Side-chain recognition between a minibinder and a DinB-like protein

The target is a DinB-like domain-containing protein from Agaricomycetes, shown here as what may be one domain of the whole. Its binding site is a helical surface flanked by loops, mixing aromatic, aliphatic and charged side chains.

Target sequence: MRSLEQLLDVSTKVLAQAIDLLDNSLTSDDQLTVSSKYLPGSTIGKHLRHARDHFSLLLECITSSPPRVLSYDKRSRNTPMESSRQAAREAIQETIAKLKAVVPNSKLDAPLSLDAVTPYEQTFQSTFGRELWFAGLHAVHHWSMVRVITGELNIQLEESFGFAPSTLVHQGKEAPLGKAKI

Starting minibinder, 71 residues: SQEESLRRAQMLLKAIKDGDPNDEEAIFFTEMLVYFAENLLPGITPKILAQIVQNFIDYYDDMGYDVSELQ

Predicted structure:
Amino acid sequence: MRSLEQLLDVSTKVLAQAIDLLDNSLTSDDQLTVSSKYLPGSTIGKHLRHARDHFSLLLECITSSPPRVLSYDKRSRNTPMESSRQAAREAIQETIAKLKAVVPNSKLDAPLSLDAVTPYEQTFQSTFGRELWFAGLHAVHHWSMVRVITGELNIQLEESFGFAPSTLVHQGKEAPLGKAKI
Amino acid sequence: SQEESLRRAQMLLKAIKDGDPNDEEAIFFTEMLVYFAENLLPGITPKILAQIVQNFIDYYDDMGYDVSELQ
Repeated sequence: MRSLEQLLDVSTKVLAQAIDLLDNSLTSDDQLTVSSKYLPGSTIGKHLRHARDHFSLLLECITSSPPRVLSYDKRSRNTPMESSRQAAREAIQETIAKLKAVVPNSKLDAPLSLDAVTPYEQTFQSTFGRELWFAGLHAVHHWSMVRVITGELNIQLEESFGFAPSTLVHQGKEAPLGKAKI
Repeated sequence: SQEESLRRAQMLLKAIKDGDPNDEEAIFFTEMLVYFAENLLPGITPKILAQIVQNFIDYYDDMGYDVSELQ
């Protein structure tokens, strides 16, 4: 199974891909807010926020006092990172810094509850390591949609964007957990 | 190859519809994935498309869909 050191490395590298996008591929803040022709209501800025928020919510949960309850549905909207490259860079850099501060002092098996709403409320039992892995997977999924939008805008990305440094495979191991949809 | 990525995207769409035909978001995004597998956007090479398809497969596997025939 994955170690905390490996999960930290993957998470940091996946988030750094967004920093690279912001610094080296986007040339204006307006590009963050262009709505996709193929993905209505979808913008690069929203995908960056969704991906970052999963990490931020998990880190807030694991550093809180028990009971530790995680809900991906309780995120802020209309944040500056959706429309400002500087704000997005700062938010993602802050999340990377918090990952580096928190993850080495955490336990892979640290328990937490995951609240989901799938037409009705459900609670699942999970662990810090499982949810950290999911945050990385979730981010890579959003990077795929960023590639769609940048393709629509004819923006060149690094070839490795959306490639995890070491993608983990669920071959014959653990059953996936049910998750709240974004 | 683009053709293989298209087949995998189509298989994923079927797996999603079979698993939960009311998951409108998953069906919509995966239908768009099939469309992009047929109609490559600028800057999306067959190698990049294959990675996007794999990312989708990995994501929906974690969400509980049966992707065993795609692995």

Binder helix 2 lies against target loop residues Tyr38 and Leu39, while binder helix 3 follows the target helix from Arg130 to Arg147 and reaches Phe163 in another loop. All structures and binding effects described here are computed predictions, with nothing measured. Each step makes one swap in the binder and is compared with the reference, the best design up to that point.

Step 1. The swap p.Ile48Tyr replaces a helix 3 isoleucine that rests against target Arg147. It is predicted to impair binding severely and is dropped. The variant cannot be placed reliably on the target, so its contacts are unknown. The larger aromatic ring may simply not fit the space.

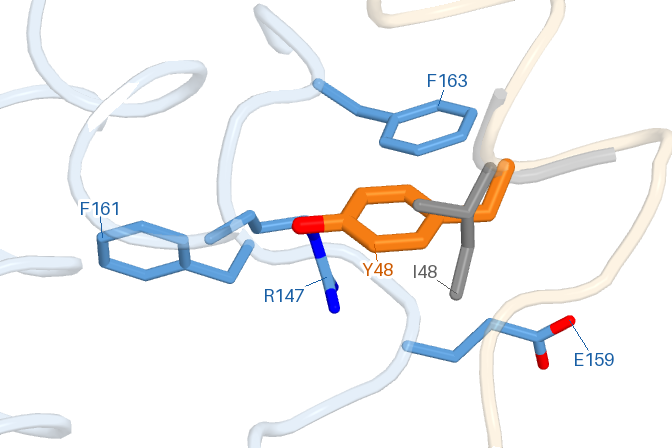
The p.Ile48Tyr variant laid onto the earlier pose, with the old side chain gray, the new one orange, and target Arg147, Glu159, Phe161 and Phe163 blue. The close-ups each come from a single predicted structure, whose polar contacts are dashed; some don't hold up in repeat predictions, and the text doesn't count them.

Step 2. In helix 3, p.Asp62Asn neutralizes an aspartate that forms a salt bridge with target Arg130 and touches Trp133 and Leu137. The score is about level, and the reference stands. Asparagine hydrogen-bonds to Arg130 and adds target Phe134 to its packing partners, perhaps offsetting the lost charge pairing. Elsewhere, binder Asp23 loses its salt bridge to target Lys181.

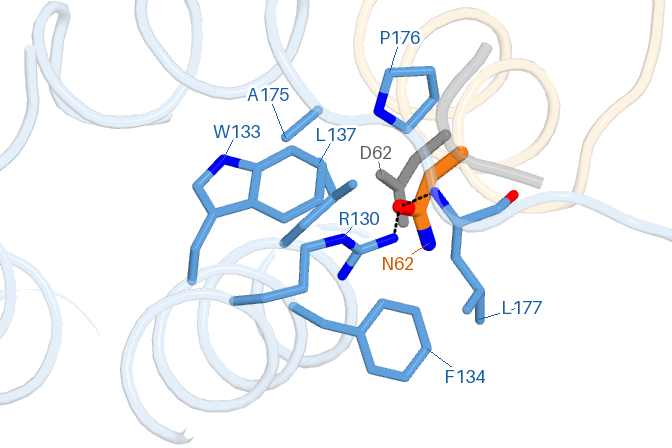
The swap p.Asp62Asn beside target Arg130, Trp133, Phe134 and Leu137.

Step 3. With p.Met32Phe, a ring replaces the helix 2 methionine lying on target Tyr38 and Leu39. Predicted binding hardly changes, so methionine stays. Phenylalanine keeps both partners, but binder Phe28 leaves target Pro40, binder Phe36 leaves Tyr38, and the binder's Asp23 salt bridge opens. The extra bulk seems tolerated without benefit.

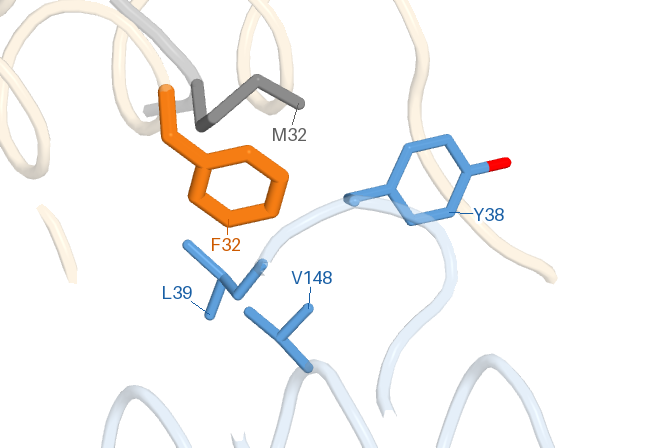
The swap p.Met32Phe with target Tyr38, Leu39 and Val148.

Step 4. The swap p.Ile44Val shortens a binder loop residue that only grazes target Arg147. The variant is equivalent by the score and is set aside. Valine makes no lasting target contact, and the binder's Asp23 salt bridge again disappears, suggesting that neither interaction contributes much.

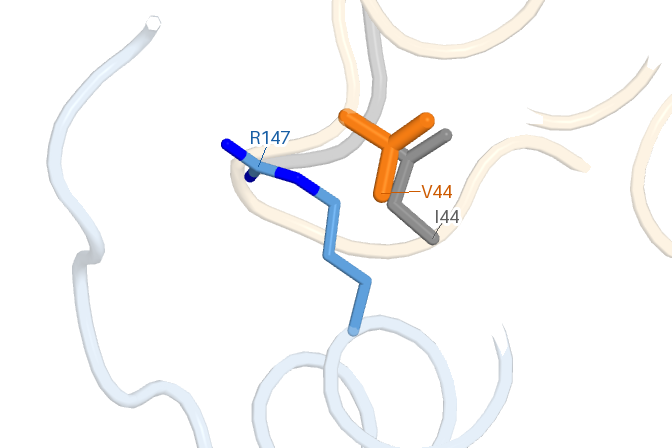
The swap p.Ile44Val near target Arg147.

Step 5. In helix 2, p.Tyr35Lys exchanges a ring leaning on target Tyr38 for a flexible, charged chain. This is predicted to improve binding and becomes the reference. Lysine still lies against Tyr38. Binder Leu41 trades target Val148 for Glu152, binder Phe56 gains target Ser144, and the binder's Asp23 salt bridge is lost. Lysine may cover the target ring with its methylene groups while keeping its charge solvated, although the shifts elsewhere could also contribute.

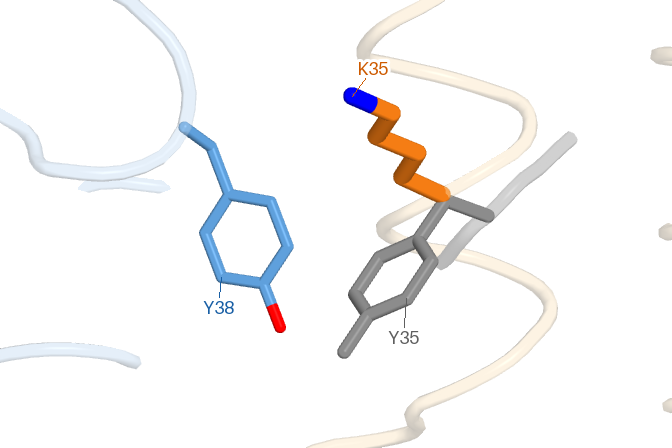
The swap p.Tyr35Lys beside target Tyr38.

Step 6. The swap p.Met63Glu alters a helix 3 residue whose backbone, in the current reference, hydrogen-bonds to that of target Lys179. A large predicted loss follows, and methionine is retained. Glutamate only brushes target Phe134, Lys179 and Lys181, and the hydrogen bond is gone. A carboxylate probably sits poorly beside the phenylalanine ring, and neither lysine compensates with a salt bridge.

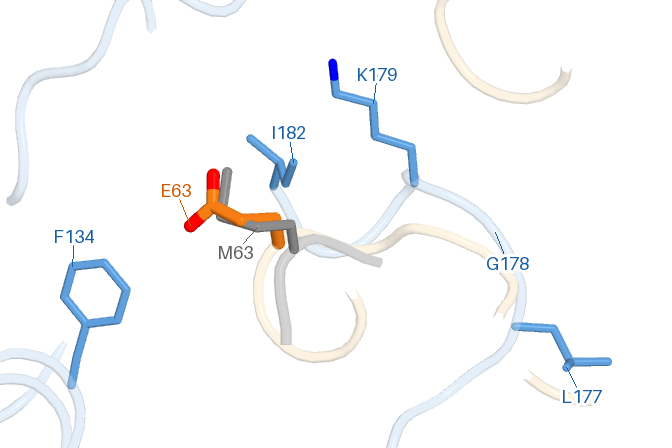
The swap p.Met63Glu with target Phe134, Leu177 and Lys179.

Step 7. In helix 3, p.Tyr59Gln replaces a ring nestled among target Phe134, His138 and His141. The variant is far inferior by the score and is discarded. Glutamine touches His141 and hydrogen-bonds to the His138 backbone, but misses Phe134. Binder Asn39 and Leu41 gain contact with target Tyr38, while binder Phe29 and Phe56 lose target Leu39 and Ser144, respectively. The new contacts apparently cannot replace broad aromatic packing.

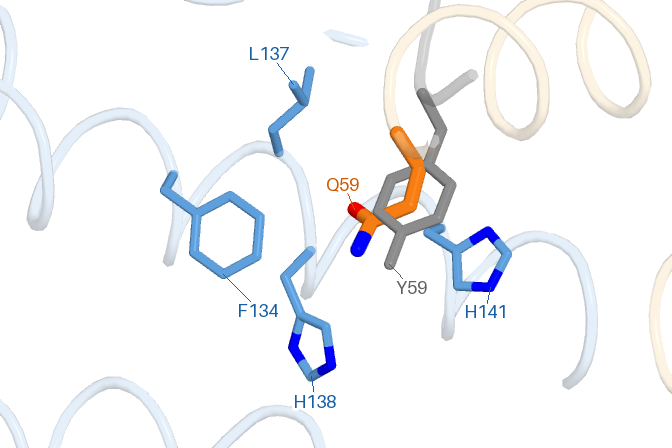
The swap p.Tyr59Gln among target Phe134, Leu137, His138 and His141.

Step 8. With p.Asp62Val, a small hydrophobic residue replaces the aspartate that pairs with target Arg130 and touches Trp133 and Leu137. The result is a predicted gain, carried forward alongside binder Lys35. Valine gives up the salt bridge and settles against target Trp133, Phe134 and Leu137. Asparagine reaches the same residues without a gain, so the nonpolar character of valine is the likely advantage.

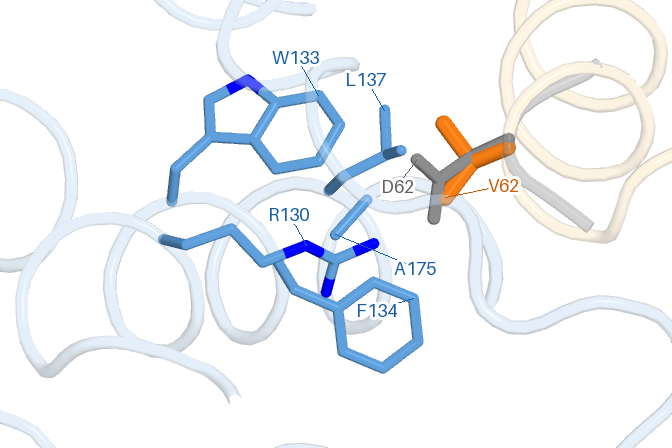
The swap p.Asp62Val beside target Arg130, Trp133, Phe134 and Leu137.

Step 9. The swap p.Tyr59His puts a different aromatic ring where tyrosine meets target Phe134, His138 and His141. It is predicted to impair binding greatly, leaving the reference unchanged. Histidine retains only His141. Taken with the glutamine result, this suggests that the position needs the reach and broad surface of tyrosine, which a smaller, more polar ring lacks.

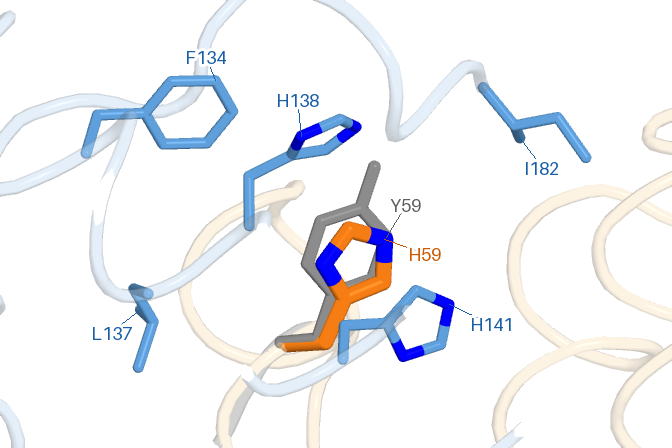
The swap p.Tyr59His among target Phe134, His138 and His141.

Step 10. In helix 3, p.Ile48Glu places an acid where isoleucine lies along target Arg147. The predicted loss is large, and isoleucine stays. Glutamate does form a salt bridge with Arg147, but this probably fails to repay the cost of shedding water and losing nonpolar packing. Since tyrosine also fares badly, both size and hydrophobicity appear to matter here.

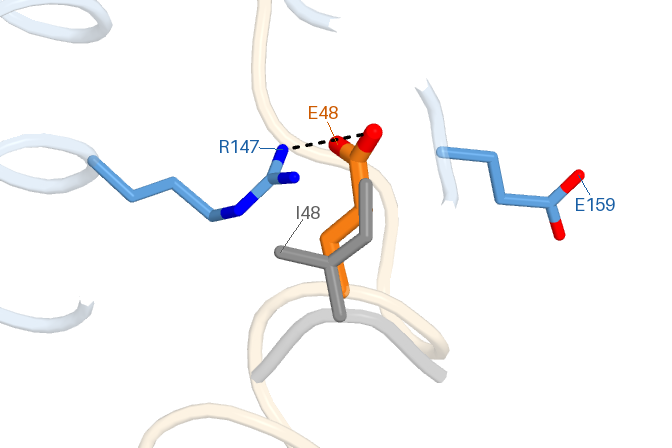
The swap p.Ile48Glu with target Arg147 and Glu159.

Step 11. The swap p.Gln51Val replaces a helix 3 glutamine touching target Phe163. Neither a clear gain nor a clear loss is predicted, and the reference holds. Valine keeps that contact, while binder Ile44 slips away from target Arg147. The Phe163 ring seems to accept either side chain as a neighbour.

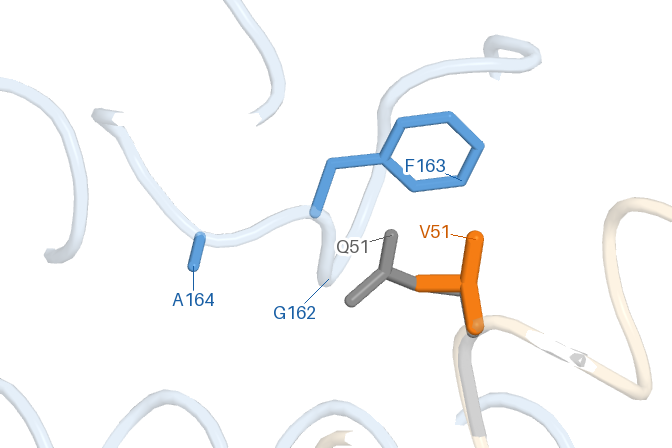
The swap p.Gln51Val near target Gly162, Phe163 and Ala164.

Step 12. Also in helix 3, p.Asp58Glu lengthens an acid that only skims target Leu137 and Val169. The variant is comparable by the score and is not adopted. Glutamate makes fuller contact with Val169, but binder Met32 loses target Leu39. These changes may cancel, or both may be minor.

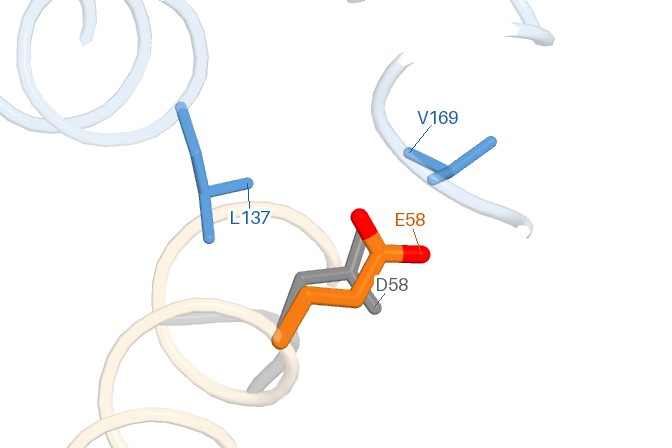
The swap p.Asp58Glu with target Leu137 and Val169.

Step 13. In helix 2, p.Phe36Ala reduces a side chain resting on target Val148 to a methyl group. The variant is far superior by the score and becomes the reference. Alanine still touches Val148. Binder Asn39 and Leu41 now lie against target Tyr38, while binder Met32 exchanges Tyr38 for target Ile149. The phenyl ring plausibly acts as a wedge, and removing it lets the surrounding residues fit more closely.

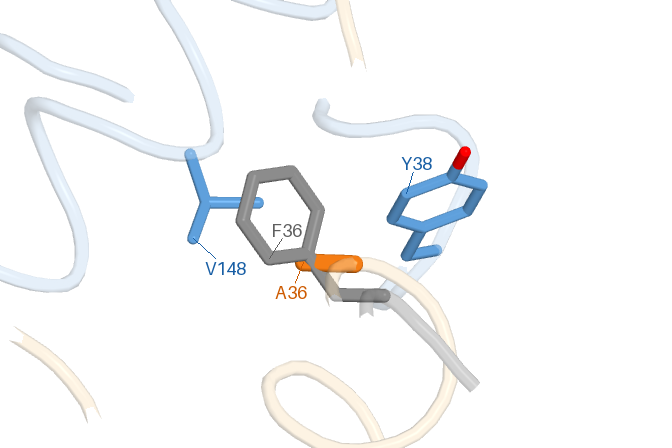
The swap p.Phe36Ala beside target Tyr38 and Val148.

Step 14. With p.Phe28Met, a flexible chain replaces a helix 2 ring that touches target Leu39. Predicted binding is essentially unchanged, so phenylalanine remains. Methionine meets the same leucine, suggesting that this contact needs hydrophobic surface but not necessarily a ring.

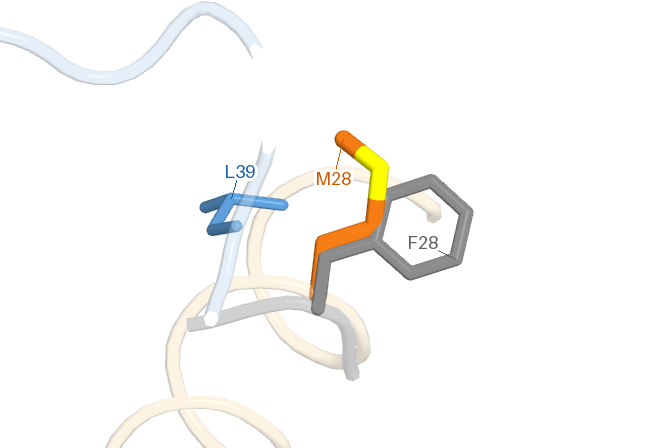
The swap p.Phe28Met next to target Leu39.

Step 15. The swap p.Ile52Leu moves the branch point of a helix 3 residue lying against target Ser144 and Arg147. The score shows little difference, and isoleucine is kept. Leucine preserves both contacts, although binder Asn39 loses its packing with target Tyr38. Either isomer apparently fills the space adequately.

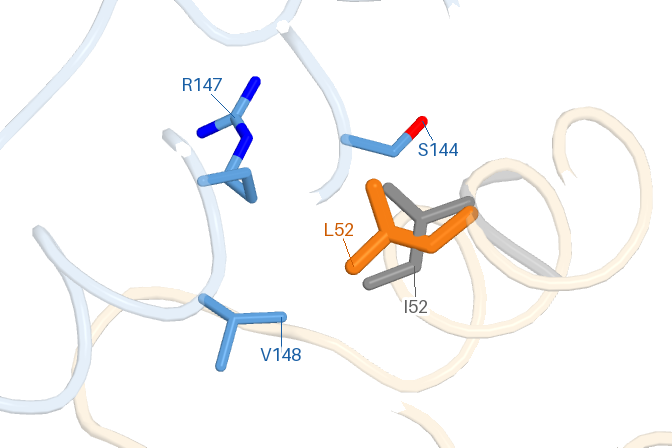
The swap p.Ile52Leu with target Ser144, Arg147 and Val148.

The best design overall combines p.Tyr35Lys, p.Asp62Val and p.Phe36Ala. It is far superior to the start by the score, and its interface is modelled with confidence.

Final sequence: SQEESLRRAQMLLKAIKDGDPNDEEAIFFTEMLVKAAENLLPGITPKILAQIVQNFIDYYDVMGYDVSELQ

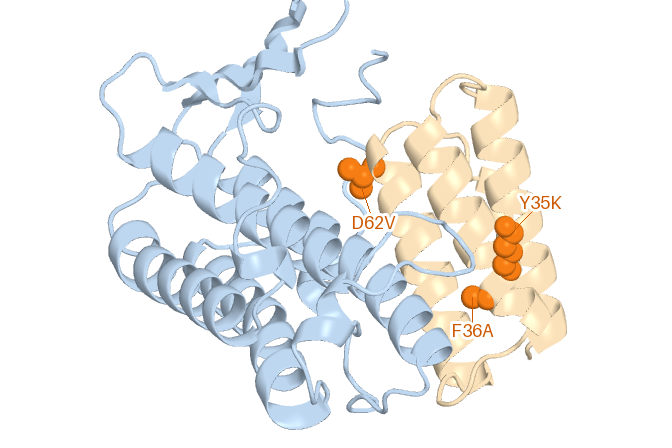
The final complex, with the target pale blue, the binder pale orange, and the side chains of binder Lys35, Ala36 and Val62 as orange spheres.

Against this target, the predictions favor close nonpolar packing with carefully sized side chains. On binder helix 3, they favor a large aromatic residue, Tyr59, against target Phe134, His138 and His141, and an aliphatic one, Ile48, along target Arg147. Hydrophobic binder Val62 and Met63 cover the patch around target Phe134. Binder Asn55, Phe56 and Tyr60 add hydrogen bonds or packing around target His141 and Ser144, although no step tests them.

On binder helix 2, the predictions favor a small residue at position 36 facing target Val148 and lysine over tyrosine at position 35 beside target Tyr38. Binder positions 28, 32, 44, 51, 52 and 58 tolerate the alternatives tried. The choices to avoid in the binder are bulky rings at 36 and 48, smaller polar residues at 59, and acids at 48, 62 and 63, even where a positive target side chain lies within reach.